# Side-chain swaps in a nanobody against a Streptomyces winged helix-turn-helix protein

The target is a winged helix-turn-helix domain-containing protein from Streptomyces.

Target sequence: MSSYPLVGDGIDPVVLSRTLSLPHPQMRVVAFYLTARKDPEFDYGVVMTGQEIAEAIDMNRTTFSKQLPVLTKAGWLRVAQRHGNVTYYGLGPVAEPERSNVVPLRRTA

Starting nanobody, numbered sequentially along the chain: QLQLVESGGGLVQAGGSMRLSCAASRNIKRLLVGWHRQAPGKQRELVAKIVRSHTDYADSVKGRFTISRDNTKNTVYLQMNSLKVEDTAVYYCAAFNFSVLQLYWGQGTQVTVSS

Here is the predicted structure of the unmutated complex.
């Protein structure tokens, strides 16, 4: 059912189903980033502090912080911008289906 | 599981105001709650959303609509001011639970703005 959009472009059910292979803390973090506003002026990063995000998903701040490097290495997240000691993350290639960055290949008979 | 019931819709003149309510059957403190709308022949679109103290709005409603919530009543509100004919739609409440990755929808409430 395509009636499950929630935020912005909504949550892609195919992408969400792929998170089921992640440990539960990582699933919750990725689900948040799928739903959150991406700011074009911050390279489509989510402009929220780690404390704000942890509170939004009711996760311990330390537990939340531990997920970020693992999810980034796995391609679910990416570093969008760094401002001093603050890092803003966006969706990585595993989480974003191709849209404007894919040039359709020619059809061959 | 989680049930959502919208109320407050009806007929209103352009320029008027209306408040929609979304009553949840369970605690909403940790939920992402949003209002969506669907006009006839159009796709459903996000109008506003709230999680904890963070709110966001579609560009078409910024400055006119306000989303808020009352955790003691398990209710989310959409205050709609300066209504326009193009705001006519069925408005749906939706909630997303990050712990179980479940999305819940209400049945919708009709809002009709007459000129």
């Amino acid at each position: 059912m395509s009636s499950y959009p929630l935020v912005g472009d909504g949550i892609d059910p195919v992408v969400l189903s792929r998170t089921l292979s992640l440990p539960h803390p990582q699933m919750r973090v990725v689900a948040f980033y799928l739903t959150a506003r991406k700011d074009p002026e911050f390279d489509y990063g989510v402009v929220m502090t780690g404390q704000e995000i942890a509170e939004a998903i009711d996760m311990n701040r330390t537990t939340f912080s531990k997920q970020l490097p693992v999810l980034t290495k796995a391609g679910w997240l990416r570093v969008a911008q760094r401002h001093g000691n603050v890092t803003y993350y966006g969706l990585g290639p595993v989480a974003e289906p191709e849209r404007s960055n894919v040039v359709p290949l020619r059809r061959t008979a | 599981q989680l049930q959502l019931v919208e109320s407050g819709g009806g007929l209103v003149q352009a320029g008027g105001s209306m408040r929609l309510s979304c009553a949840a059957s369970r605690n909403i403190k940790r939920l992402l709650v949003g209002w969506h709308r669907q006009a006839p022949g159009k796709q459903r679109e996000l109008v506003a959303k709230i999680v904890r103290s963070h709110t966001d709005y579609a560009d078409s409603v910024k400055g006119r609509f306000t989303i808020s919530r009352d955790n003691t009543k398990n209710t989310v509100y959409l205050q709609m001011n300066s209504l326009k004919v193009e705001d006519t739609a069925v408005y749906y409440c939706a909630a997303f639970n990050f712990s179980v990755l479940q999305l819940y929808w209400g049945q919708g409430t009709q809002v009709t703005v007459s000129s």

All structures and binding outcomes here are computational predictions, and none has been measured.

## Round 1: L103->H

The swap L103->H, in the binder's CDR3 loop, leaves predicted binding about the same. Leucine rests against Y4 and L6 in the target's N-terminal loop, while histidine keeps only L6. The contact with Y4 therefore seems dispensable. The starting design remains the running best.

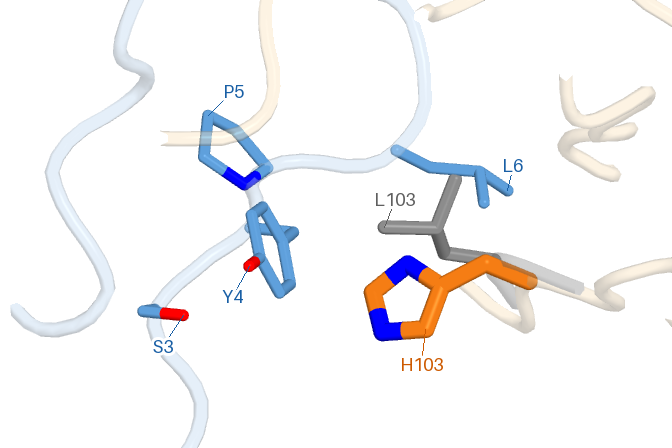
L103->H beside target Y4, P5 and L6, with the old side chain in gray, the new one in orange and target residues in blue. In every panel, a dashed line is a polar contact in that particular model; the text counts only contacts that most of the models share.

## Round 2: R30->K and L32->I

Making R30->K and L32->I together in CDR1 is predicted to weaken binding. In the running best, R30 forms a salt bridge with target D58, and L32 lies against target V7 and T35. Both swaps look conservative, yet the variant cannot be placed reliably on the target. This round cannot separate their effects, and neither is kept.

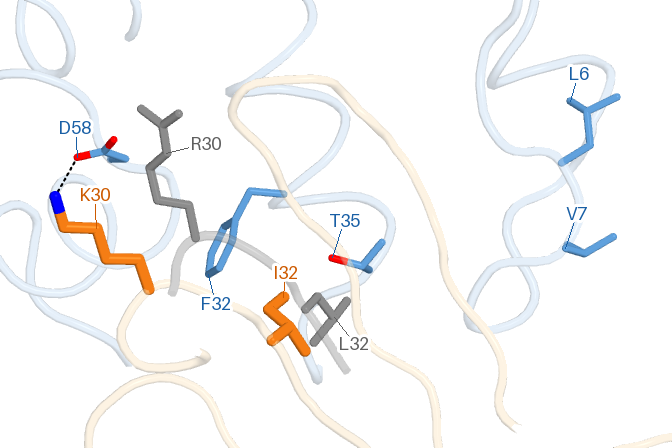
R30->K and L32->I, with target V7, T35 and D58.

## Round 3: L32->I

On its own, L32->I sharply reduces predicted binding. Leucine's contacts with target V7 and T35 give way to an uncertain binding arrangement. Isoleucine is the same size but branches closer to the backbone, so shape may matter, though there are no dependable contacts to show how. The swap could account for the previous round's loss, and it is dropped.

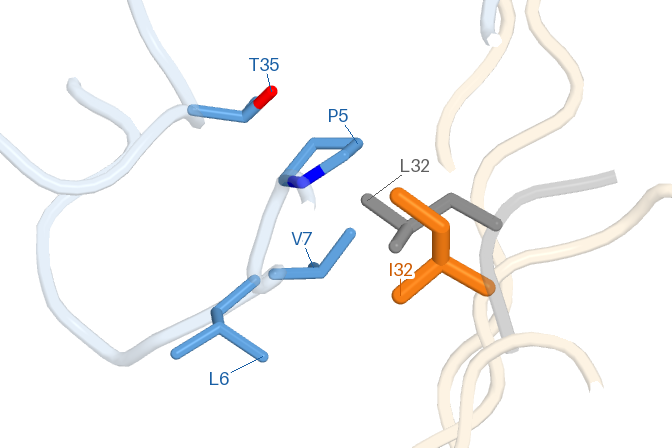
L32->I near target L6, V7 and T35.

## Round 4: L32->T

With L32->T, predicted binding is essentially unchanged. The smaller threonine gives up target V7 and T35, and the binder shifts. Its CDR3 gains contacts that may compensate: a backbone hydrogen bond links F98 to target R28, L101 also meets R28, and L103 reaches target G8.

Threonine branches just as isoleucine does, so branching alone cannot explain round 3. The running best keeps L32.

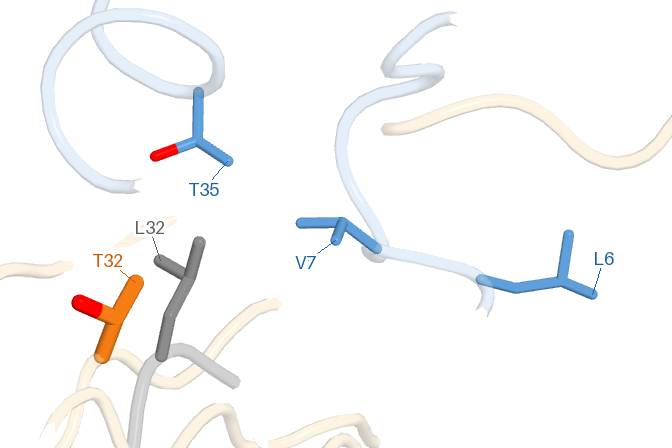
L32->T with target L6, V7 and T35.

## Round 5: F98->A

F98->A, in CDR3, is predicted to weaken binding greatly. The phenylalanine ring sits on a hydrophobic patch formed by A31, F32 and I57 of the target's helices. With only alanine's methyl group there, no convincing complex emerges, which suggests that the ring anchors the binder. F98 stays.

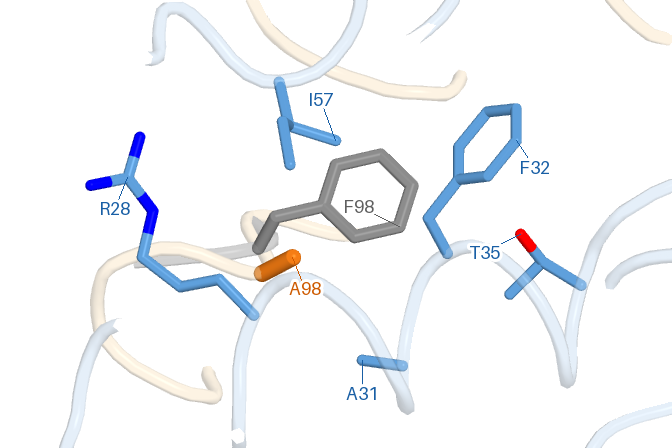
F98->A laid onto the earlier design's pose, among target A31, F32 and I57.

## Round 6: V51->W and H54->M

Predicted binding is reduced when CDR2 takes V51->W and H54->M. Tryptophan keeps valine's contact with target A56 and adds F32, but methionine loses histidine's hold on target M48 and E52.

The binder also moves. CDR3 gains contacts with target R28 and T35, while binder R30 and D56 no longer rest against target D58 and R37, respectively. Either the bulky ring or the missing histidine could be responsible, and both swaps are set aside.

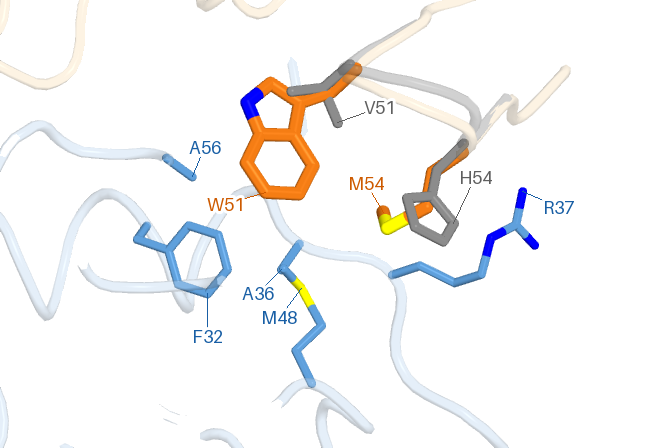
V51->W and H54->M near target F32, M48 and A56, with the old binder laid onto the new pose.

## Round 7: R30->N

R30->N, in CDR1, is predicted to strengthen binding. Asparagine still touches target D58 but gives up arginine's salt bridge, and a backbone hydrogen bond appears between binder F98 and target R28.

A salt bridge has to repay the cost of shedding water and holding a long side chain still. This one may not, or the shorter residue may let the binder settle more comfortably. The N30 design becomes the running best.

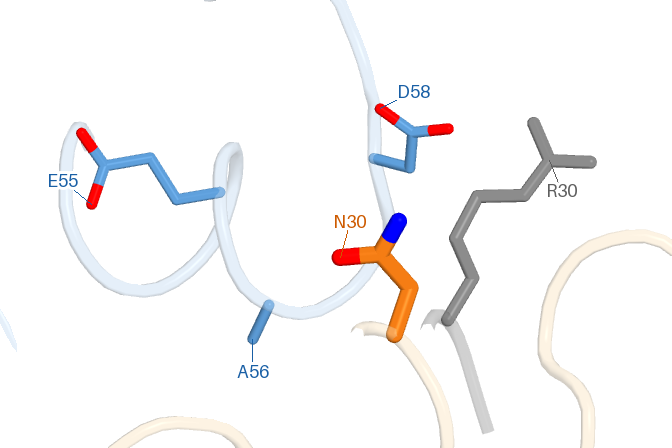
R30->N beside target E55, A56 and D58.

## Round 8: F98->Y

Predicted binding improves with F98->Y. Tyrosine preserves the ring's contacts with target A31, F32 and I57, along with the backbone hydrogen bond to R28. It also meets target T35 and hydrogen bonds to it. The likely benefit is that its hydroxyl finds a polar partner at the edge of the hydrophobic patch. Y98 joins N30 in the running best.

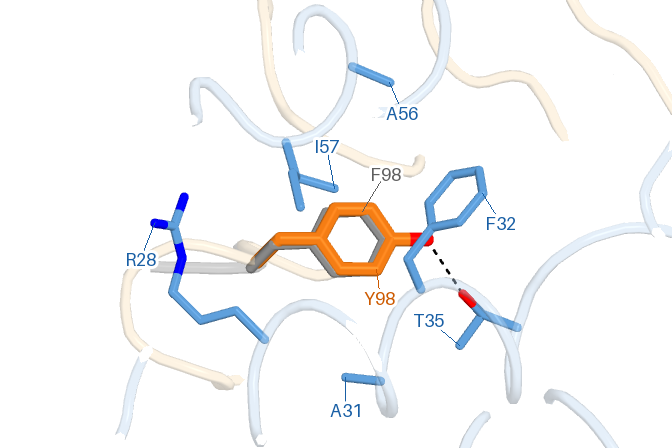
F98->Y among target R28, A31, F32, T35 and I57.

## Round 9: Y98->L

Y98->L brings a large drop in predicted binding, and the variant has no trustworthy position on the target. Leucine is hydrophobic, but it lacks both the flat ring that covers target A31, F32 and I57 and the hydroxyl that can reach T35. Taken with the alanine result, this points to a need for a large aromatic side chain. Y98 is retained.

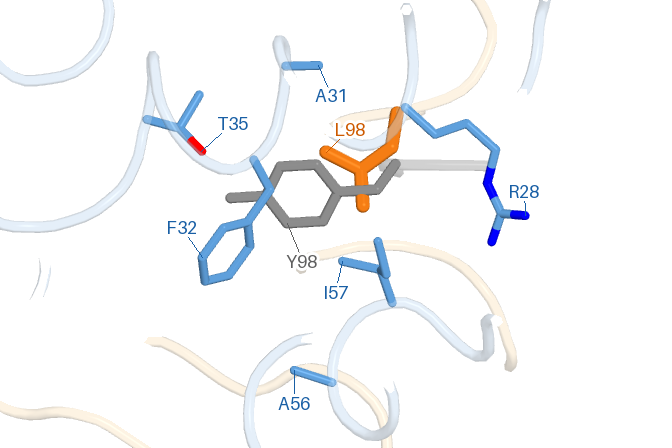
Y98->L with target A31, F32, T35 and I57.

## Round 10: T55->E

The CDR2 swap T55->E makes little difference to predicted binding. A negative charge might be expected to attract target R37, but glutamate only grazes it, as threonine does. The position seems too peripheral for that pairing to help, and the running best keeps T55.

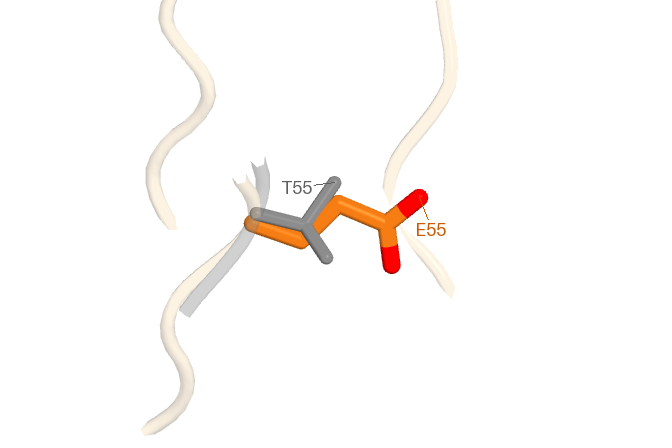
T55->E, with no target residue close enough to be drawn.

## Round 11: K49->N

K49->N, also in CDR2, reduces predicted binding. Lysine donates a hydrogen bond to the backbone of target T35, whereas asparagine just brushes that residue, probably because it is too short to make the bond. Binder R52 also trades its salt bridge with target E55 for a hydrogen bond to that residue's backbone. The swap is not carried forward.

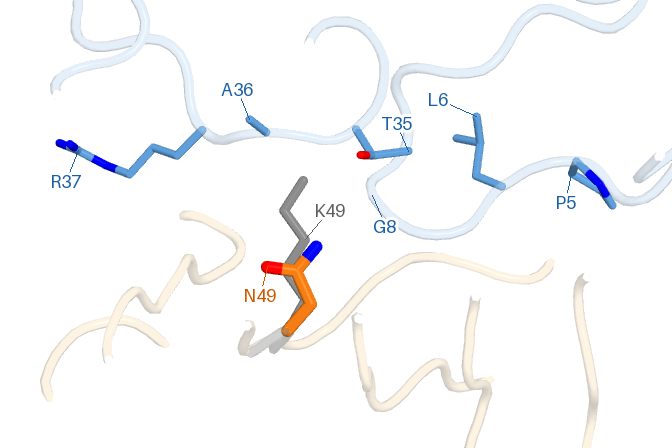
K49->N near target T35, A36 and R37.

## Round 12: L32->K

With L32->K in CDR1, predicted binding falls steeply. Lysine keeps leucine's contact with target T35 and adds a salt bridge to target D9, so the contacts do not explain the loss. One possibility is that partly burying a charge costs more than the new pairing returns. L32 stays.

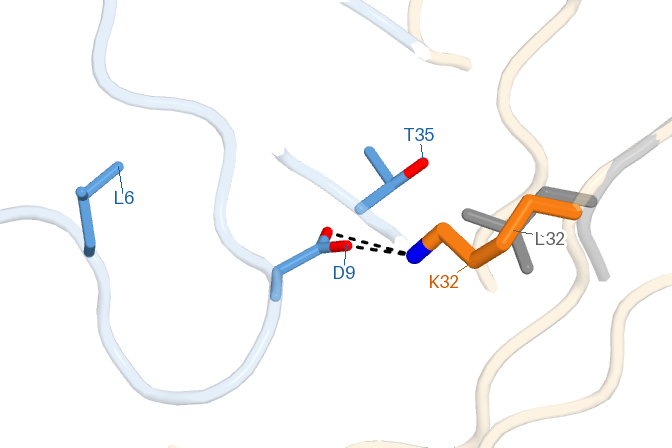
L32->K with target L6, D9 and T35.

## Round 13: N30->K and L31->V

The CDR1 pair N30->K and L31->V is predicted to weaken binding. Lysine restores a salt bridge to target D58, while position 31 makes no lasting contact as either leucine or valine. Elsewhere, binder R52 exchanges its salt bridge with target E55 for a backbone hydrogen bond, and binder K62 comes near the like-charged target R37.

The result fits the idea that a long, positive side chain is a poor match at position 30, although V31 could also disturb the loop. Neither swap is kept.

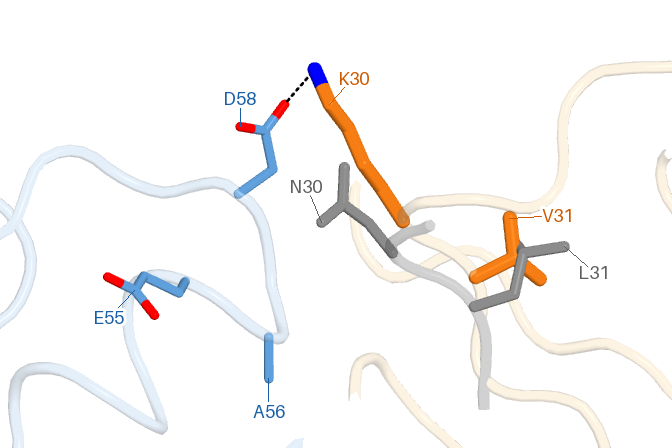
N30->K and L31->V, with target E55, A56 and D58.

## Round 14: L32->I and L101->I

Combining L32->I in CDR1 with L101->I in CDR3 greatly reduces predicted binding. In the running best, L32 touches target T35 and L101 lies along the target helix at M27 and R28. The variant yields no dependable complex to compare. Since L32->I alone is very damaging in the starting design, this says little about I101. Both leucines remain.

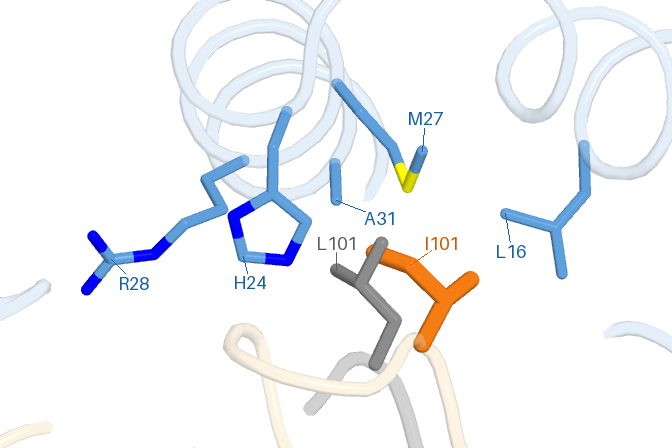
L101->I beside target H24, M27, R28 and A31.

## Round 15: K49->W

K49->W is predicted to weaken binding severely. Where lysine reaches the backbone of target T35, tryptophan leaves the whole binding arrangement in doubt. Its rigid ring probably cannot stand in for a slender, flexible hydrogen bond donor. As with asparagine, the loss suggests that lysine's geometry matters, and K49 stays.

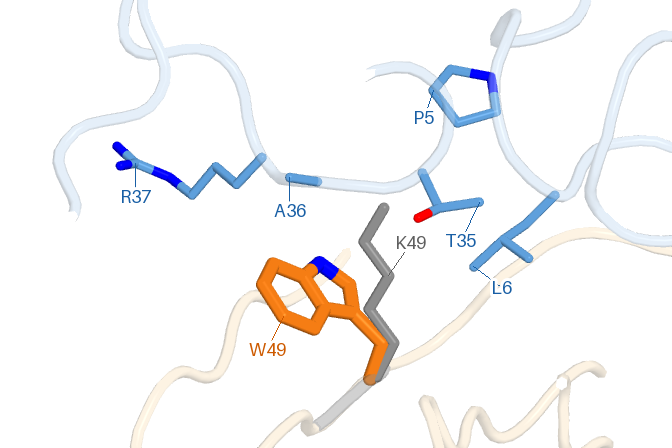
K49->W laid onto the earlier design's pose, near target T35, A36 and R37.

## Round 16: N30->R and T55->Q

Predicted binding is reduced by N30->R together with T55->Q. Arginine regains its salt bridge with target D58, and glutamine skims target R37 much as threonine does. Arginine is the likelier cause, since it reverses round 7 and position 55 tolerates glutamate, but Q55 is not tested alone. The running best is unchanged.

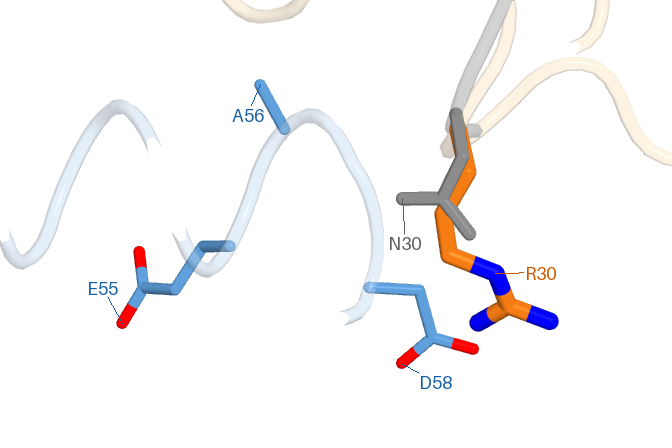
N30->R next to target E55, A56 and D58.

## Round 17: N30->H and V51->L

N30->H in CDR1 and V51->L in CDR2 together improve predicted binding. Histidine keeps asparagine's contact with target D58, leans on E55 and hydrogen bonds to the backbone of E55 and A56, near the end of a target helix. Leucine sits firmly against target F32 and A56, which valine only just reaches.

Backbone carbonyls at a helix end often have room for a donor, and an extra carbon can fill a hydrophobic gap. Either swap or both could therefore supply the gain, and both enter the running best.

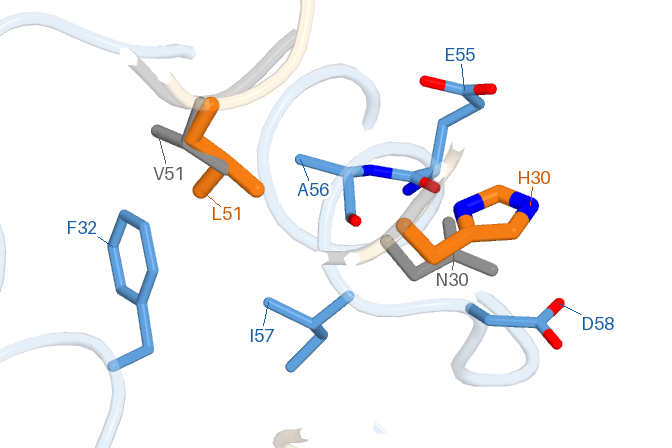
N30->H and V51->L among target F32, E55, A56 and D58.

## The design with R30->H, V51->L and F98->Y

The round 17 design ranks highest in the series. It differs from the start by R30->H, V51->L and F98->Y, its interface is modelled with confidence, and its predicted binding is greatly improved over the starting nanobody's.

Final sequence: QLQLVESGGGLVQAGGSMRLSCAASRNIKHLLVGWHRQAPGKQRELVAKILRSHTDYADSVKGRFTISRDNTKNTVYLQMNSLKVEDTAVYYCAAFNYSVLQLYWGQGTQVTVSS

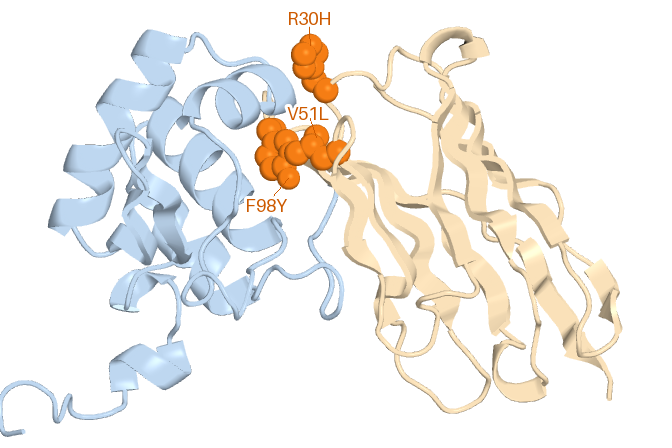
The whole final complex, with the target in pale blue, the binder in pale orange and the side chains that differ from the start as orange spheres.

## What this target wants from a binder

The predictions favor an aromatic ring at binder position 98 to cover target A31, F32 and I57. Tyrosine does best of those tried, adding a hydrogen bond to target T35. They also favor lysine at 49, which reaches the backbone of that same threonine, and leucine at 32, which rests against it. Threonine is tolerated at 32 with a shift in pose.

Around target E55 to D58, the preference at binder position 30 is for a compact polar residue: asparagine, or histidine when paired with leucine at 51 against target F32 and A56. Binder R52, H54 and L101 add contacts with target E55, M48 and the M27 and R28 pair, respectively, though no swap isolates their worth. Positions 55 and 103 are indifferent to the single swaps tried.

The predictions argue against alanine or leucine at 98, asparagine or tryptophan at 49, isoleucine or lysine at 32, and tryptophan at 51 combined with methionine at 54. They also give no reason to chase the target's acidic D9 and D58 with long, positive side chains, since every variant that gains a salt bridge to either is predicted to bind more weakly.